The target is an OmpH family outer membrane protein from Veillonella.

Target sequence: MNKKMMRTIAISMMLVTSVGFLAGCGSTQQVGYVDVAKIASDTTKGQEIDKNLQAKNQELMQKLQQVAAAGDEAATAQVQQASEQEFYNYRVAQNKEFKTAVENATAEIAKEKKLDVVFQKAAVVNGGLDVTDDVINKLGKAATTSTDTATTAATK

Starting minibinder sequence: MSKKSKKQKKQEKKLKKKQEKEQEKFMKKFMKIAEEFQKAYEKGSPEAEKLLEKLEKALMKMPPNANFEISFEAQSAYEEYKEALKQ

The two are predicted to dock like this:
């Protein structure tokens, strides 16, 4: 229970901070929620970013293999560490792009449905309007998804 | 259909299982450090800055094939913790 709530709290802190400012919170609250894991798995944007990360990783792995073939262990270790940093920076940029897209779409949906704040689903104990499908439709619903990957991550 | 296709499917299934275990190991480690960060931050302890560094190092060691949902959640939590320490 505590581990599940800890993971949930980390995710909800991010989404509440961003969407709460966009929703223009007042004293009377109309509350919505989103399932960000489903948005990531079921949108063309989320799948595009996943593909970009896979392609970048493959690029860096190929570069490392070429350096390793030269047999210089110190040079290989330096390139590996540089590749880890480069991939990390690339993932940070890709995450920011996804976060911005989700925040913008969620803010539009919150305005349309007159919501004061939108939480991540895991942060909501009871009540609130589920706007996950509205956000997915705004971002572009994916035709074929690998939902097993996202679902497995969410349940573990 | 060739024998390589059948062998390739077996190797892909084994690799997928390995990747899932590495991802789970990452998540357990990250969540433990995040819990310790939250406790230190709530107390105003200077340990929180050291724990934030541990979180960043864990993110840099995240399996590159980790599911995007997991990487997005972990990175987002780290950045919120980092912003919280700036006040």

All structures and binding outcomes described here are computed, and none has been measured.

## Trial 1

Met60Ile + Glu69Ala + Ser76Asn is predicted to bind better than the starting design. In a shifted pose, the branched Ile60 keeps methionine's contact with target Tyr88 and also lies against target Glu84. Ala69 gives up a salt bridge to target Arg7 but still rests on target Ala37, while Asn76 just reaches target Lys99. Binder Met31, Glu56 and Lys61 gain packing against target Ile11, Tyr88 and Glu84, respectively. The better fit may outweigh the lost charge pair. All three mutations carry forward, and this becomes the current lead.

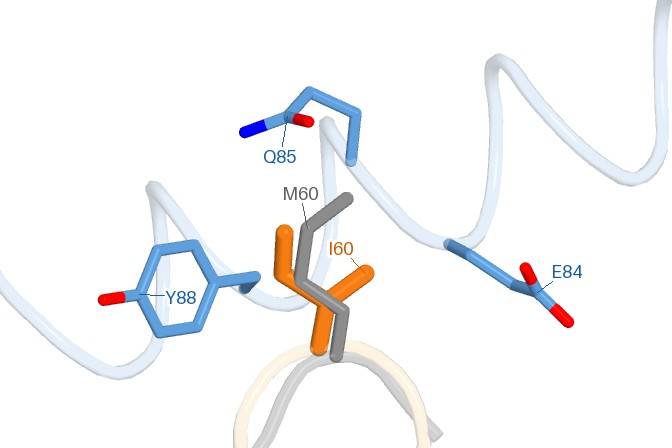
Met60Ile beside target Glu84, Gln85 and Tyr88, with the old side chain gray, the new one orange and target residues blue. Here and below, any dashes link polar atoms that lie close in one sampled model; the text goes by what most predictions agree on, which may be fewer bonds.

## Trial 2

With Met27Glu + Glu42Phe + Leu59Ala, predicted affinity decreases sharply. Ala59 keeps the backbone hydrogen bond to target Arg91 but is too short to cover target Tyr88 as leucine did. Neighboring binder residues also lose packing on target Tyr88 and Glu84, so a loosened helix 2 is a plausible cause. Glu27 drops a faint contact with target Ile11, and Phe42 finds a new one with target Thr17. The current lead stays.

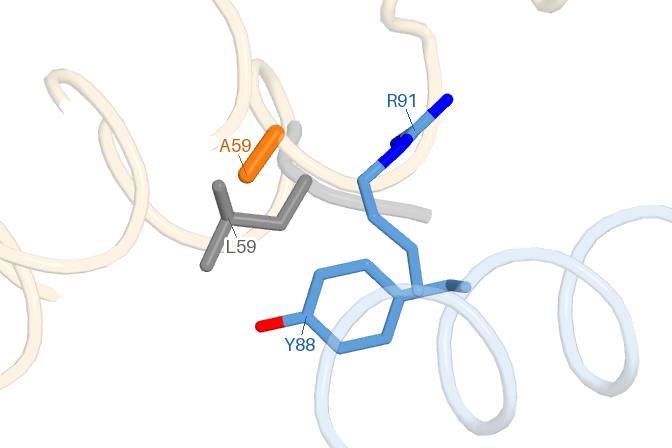
Leu59Ala with target Tyr88 and Arg91.

## Trial 3

Ala69Ser + Glu79Leu is strongly disfavored by the calculation and is discarded. No reliable pose emerges, so any explanation is tentative. In the current lead, Ala69 sits against target Ala37, where a polar hydroxyl might fit poorly. Glu79 has no stable contact with the target, but an effect from its replacement cannot be excluded.

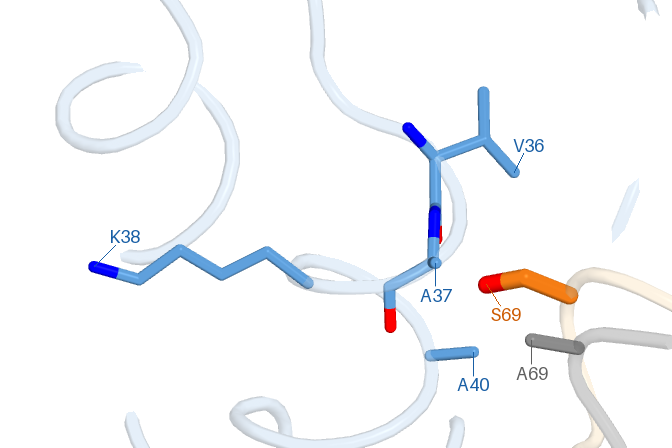
Ala69Ser, laid onto the earlier design's pose, near target Val36, Ala37, Lys38 and Ala40.

## Trial 4

Predicted binding is essentially unchanged by Ile33Leu + Gln38Glu. Position 33 stays out of the interface. Glu38 now packs against target Arg7 and forms a salt bridge with it, while binder Met31 slips off target Ile11. These changes may cancel, or the charge pair may be worth little in competition with water. Neither mutation is kept.

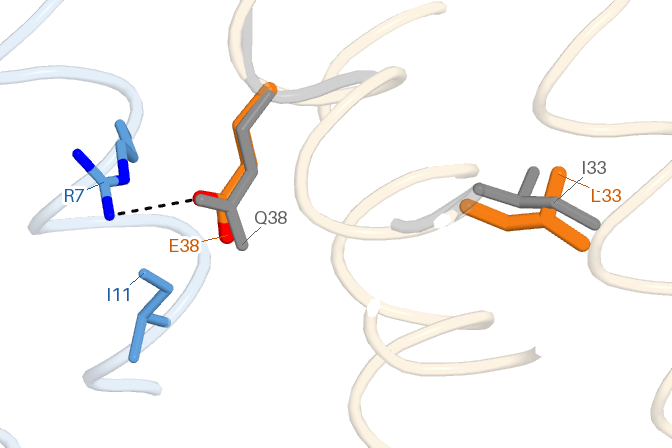
Gln38Glu and Ile33Leu near target Arg7 and Ile11, with the old binder laid onto the new pose.

## Trial 5

Pro64Asn + Ala77Gln is expected to bind about as well as the current lead. In the loop before binder helix 3, Asn64 preserves proline's packing on target Asn57 and Phe87, and its amide adds a hydrogen bond to Asn57. Position 77 makes no lasting contact either way. The loop apparently tolerates a small polar residue, but the current lead is retained.

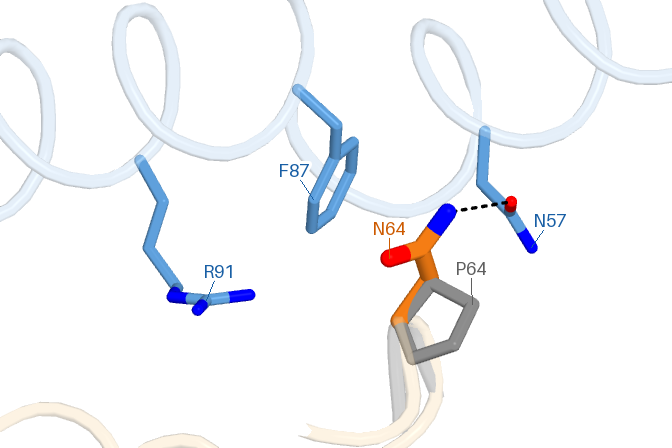
Pro64Asn with target Asn57, Phe87 and Arg91.

## Trial 6

Glu56Lys + Ile60Val + Glu80Pro is expected to be a much weaker binder. Lys56 only grazes target Tyr88, on which glutamate packed, while the smaller Val60 still meets target Glu84 and Tyr88. Pro80 loses just a marginal contact with target Met14, but proline cannot donate a backbone hydrogen bond and may distort binder helix 3. Binder Phe68 and Ser71 gain contacts as the pose moves, evidently without compensating. The variant is set aside.

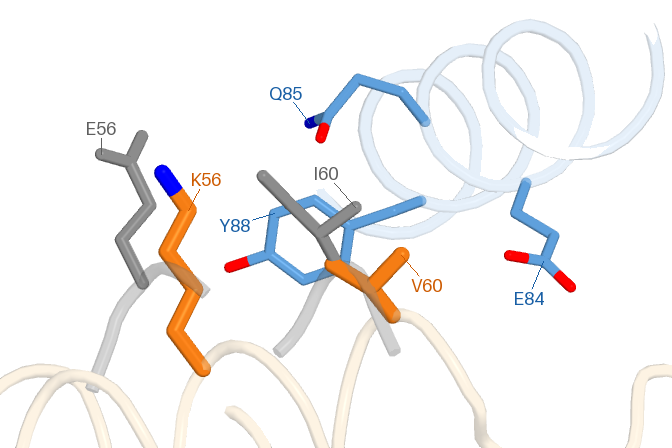
Ile60Val and Glu56Lys beside target Glu84, Gln85 and Tyr88.

## Trial 7

For Met62Gln + Pro64Ala + Glu80Pro, predicted binding is greatly reduced. Methionine lay against target Arg91, whereas the more polar Gln62 scarcely reaches it. Ala64 still contacts target Asn57 and Phe87, though it lacks proline's ability to stiffen the loop. Pro80 again has no stable target contact. Its presence in this trial and the previous one makes helix disruption a suspect, although it is never tested alone. The current lead stands.

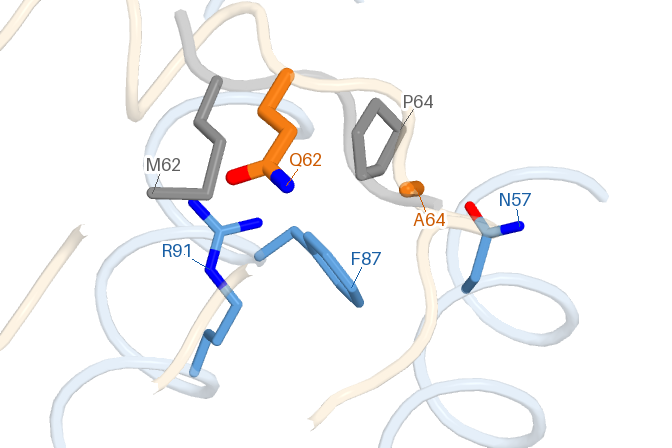
Pro64Ala and Met62Gln with target Asn57, Phe87 and Arg91.

## Trial 8

Ala34Ser + Leu59Trp + Ala74His is predicted to bind far worse and is not adopted. Trp59 keeps leucine's contacts with target Tyr88 and Arg91 and extends to target Val92. However, binder Glu56 comes off target Tyr88, and binder Ile60 comes off target Glu84. Both losses also accompany Ala59 in trial 2, suggesting that leucine's intermediate size helps seat helix 2. Ser34 and His74 make no stable target contact, but each replaces a helix-favoring alanine and could affect the fold.

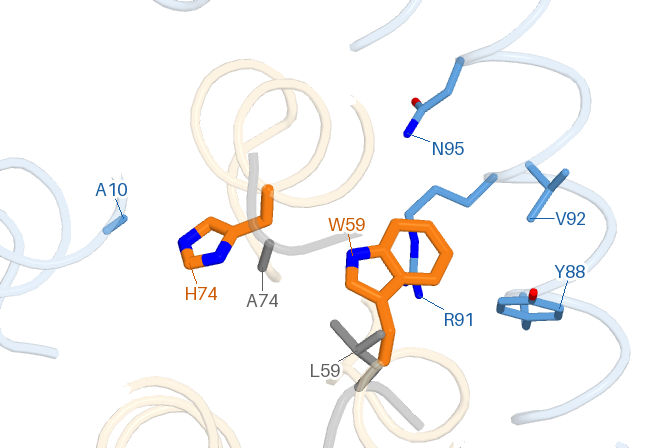
Leu59Trp and Ala74His with target Ala10, Tyr88, Arg91, Val92 and Asn95.

## Trial 9

The calculation disfavors Phe68Tyr + Gln75Phe. Tyr68 fills the same site as phenylalanine, among target Ala40, Ile49, Leu53 and Phe98, and adds a hydrogen bond to target Asn95. Phe75 spreads beyond glutamine's contact with Asn95 to target Val92 and Lys96. Meanwhile, the backbone hydrogen bond from binder Leu59 to target Arg91 gives way to one from binder Pro63. A hydroxyl may be costly in this greasy site, or the added bulk may displace the binder. Both mutations are dropped.

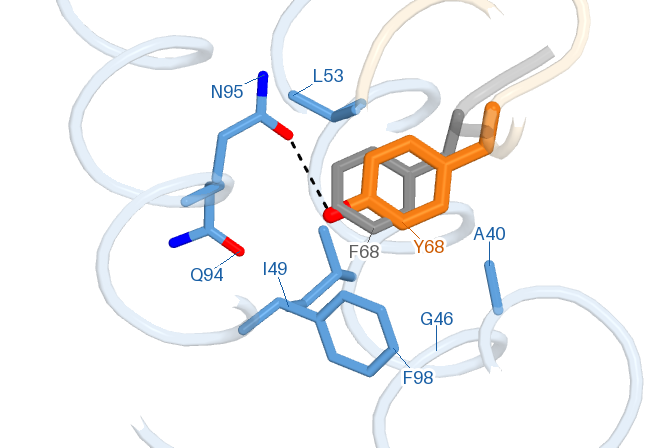
Phe68Tyr among target Ala40, Ile49, Leu53, Asn95 and Phe98.

## Trial 10

Predicted affinity decreases with Lys61Glu + Tyr81Phe. Lys61 both packed against target Glu84 and formed a salt bridge with it. Glu61 puts a like charge there and keeps only a glancing contact, which is the likeliest explanation. Position 81 merely trades a light touch on target Ala10 for one on target Met14. The current lead remains in place.

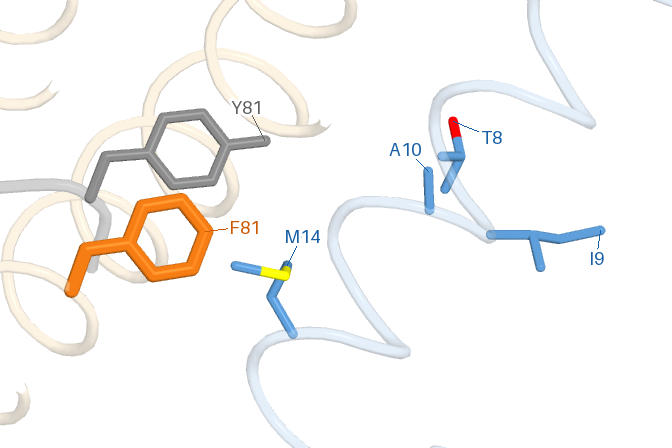
Tyr81Phe near target Thr8, Ile9, Ala10 and Met14.

## Trial 11

Met31Asp + Glu73Leu is expected to be a stronger binder. Asp31 exchanges methionine's packing on target Ile11 for a salt bridge with target Arg7. Position 73 also leaves Ile11, and its new leucine settles against target Met13 and Val36, nonpolar neighbors that suit it better than they would a charged glutamate. Either mutation, or both, could account for the gain. They carry forward together in the new current lead.

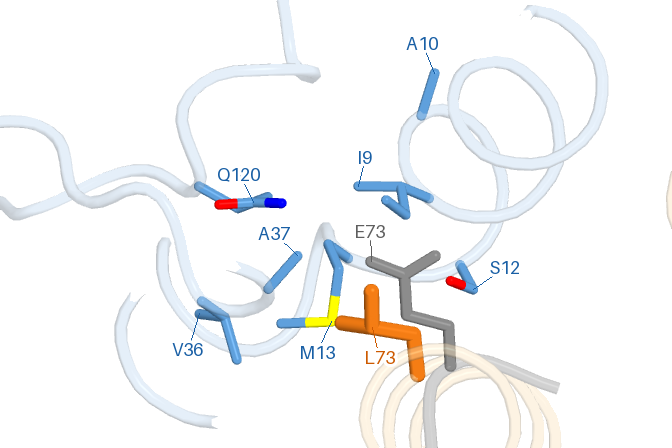
Glu73Leu near target Ser12, Met13, Val36 and Ala37.

## Trial 12

Met1Ser + Phe26Trp + Ser71Ile leaves predicted affinity about where it was. Positions 1 and 26 remain clear of the target. Ile71 packs against target Arg91, whereas serine only brushed it and target Asn95. As the pose adjusts, binder helix 1 also picks up contacts with target Met5 and Thr8. The contacts do not explain why this brings no benefit, and the mutations are not retained.

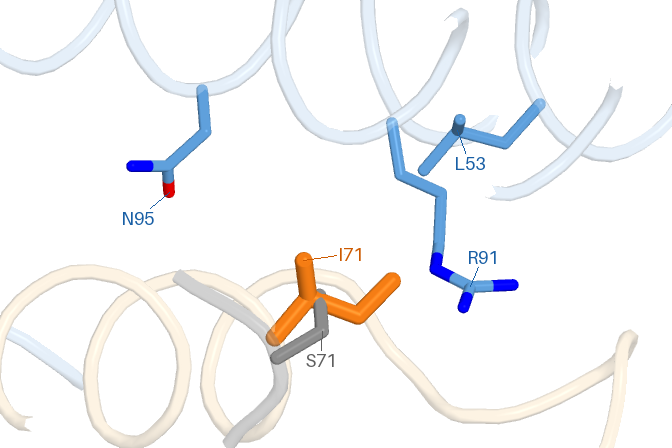
Ser71Ile with target Leu53, Arg91 and Asn95.

## Trial 13

Glu35Asp + Asn67Thr is neither favored nor disfavored by the calculation. Asp35 keeps the negative charge but is shorter, and it loses glutamate's salt bridge to target Arg7. Thr67 comes into light contact with target Asp50, which asparagine did not reach. Next to it, binder Phe68 gains packing on target Gly46 and Asn95 and a backbone hydrogen bond to Asp50. The changes could offset each other, or all could be minor. The current lead is kept.

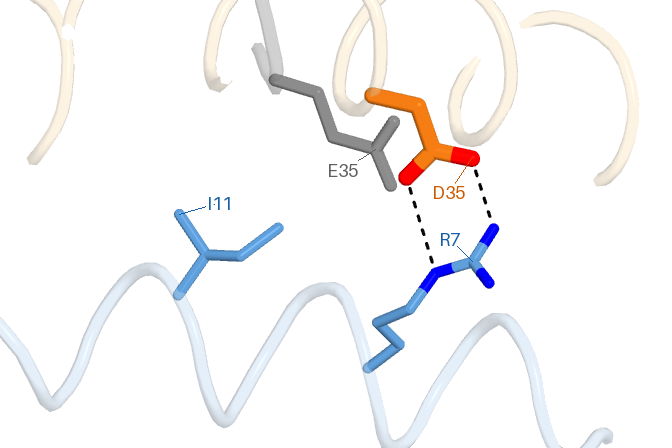
Glu35Asp near target Arg7 and Ile11.

## Trial 14

With Glu35Asp + Lys86Ala, predicted binding is again about the same, and the current lead holds. Position 86 lies outside the interface before and after. Asp35 once more loses the salt bridge to target Arg7, this time with no new contacts to compensate. That bridge therefore seems dispensable, perhaps because binder Asp31 also pairs with Arg7.

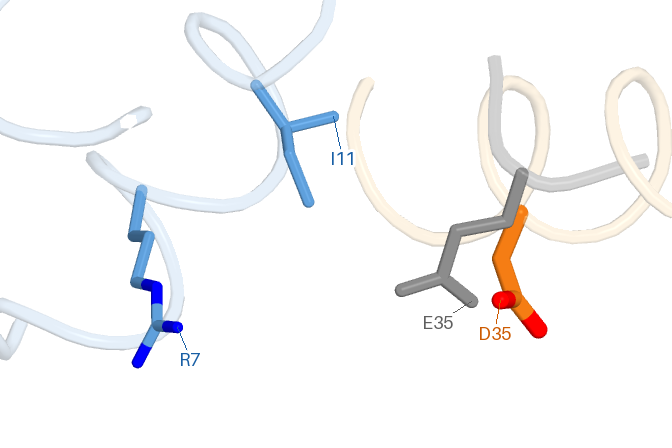
Glu35Asp beside target Arg7 and Ile11.

## Trial 15

Met1Ser + Lys3His + Asn67Thr is predicted to bind much like the current lead and is not carried forward. Positions 1 and 3 do not engage the target. Thr67 again skims target Asp50, and binder Phe68 gains the same contacts as in trial 13. With Glu35 left intact there is still no gain, suggesting that these additions contribute little.

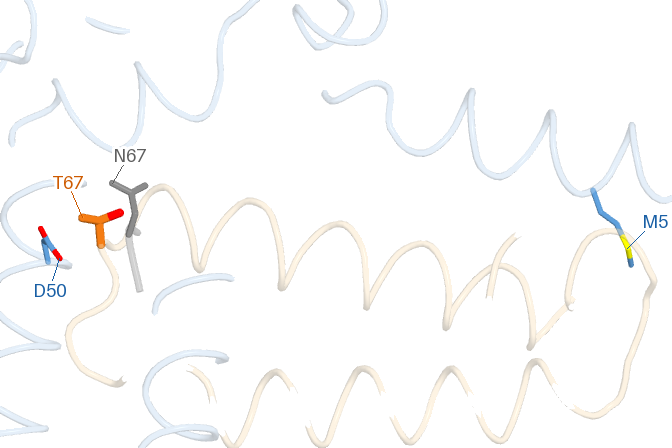
Asn67Thr with target Met5 and Asp50.

## What the predictions favor

The best design overall comes from trial 11 and carries Met31Asp + Met60Ile + Glu69Ala + Glu73Leu + Ser76Asn. It is predicted to bind far better than the starting design, with a confidently modelled interface.

Final sequence: MSKKSKKQKKQEKKLKKKQEKEQEKFMKKFDKIAEEFQKAYEKGSPEAEKLLEKLEKALIKMPPNANFAISFLAQNAYEEYKEALKQ

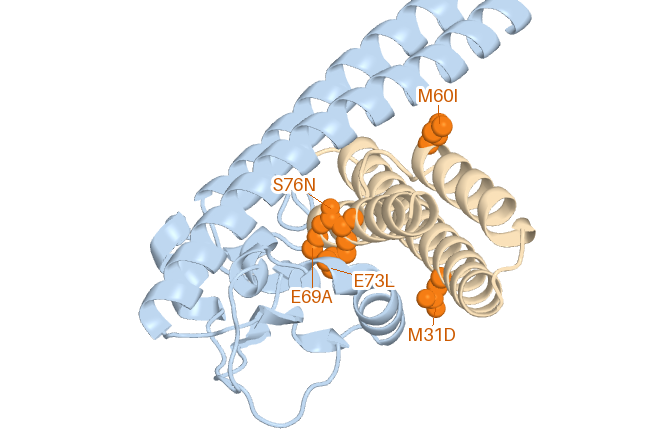
The final complex, with the target pale blue, the binder pale orange and side chains that differ from the start as orange spheres.

On binder helix 3, the predictions favor nonpolar side chains. Phe68 fills the site formed by target Ala40, Ile49, Leu53 and Phe98, and Phe72, which is never varied, lies against target Val36, Asn95, Phe98 and Lys99. A small Ala69 meets target Ala37, and Leu73 covers target Met13 and Val36.

On helix 2 and the following loop, they favor medium-sized hydrophobic residues: Leu59 and Ile60 against target Tyr88, and Met62 along target Arg91. Binder Glu56 also packs on Tyr88, and position 64 accepts proline or asparagine against target Asn57 and Phe87. The preferred charges are a positive Lys61 facing target Glu84 and an acidic residue such as Asp31 near target Arg7, although additional bridges to Arg7 show no predicted benefit.

Since mutations are always tested in groups, the cautions are inferences. The predictions argue against a much smaller or larger residue at binder position 59, a negative charge at 61, hydroxyls at 68 or 69, a polar replacement at 62 and proline within helix 3. They also give little reason to add contacts at the edges of the interface, especially if doing so unseats the packing around target Tyr88.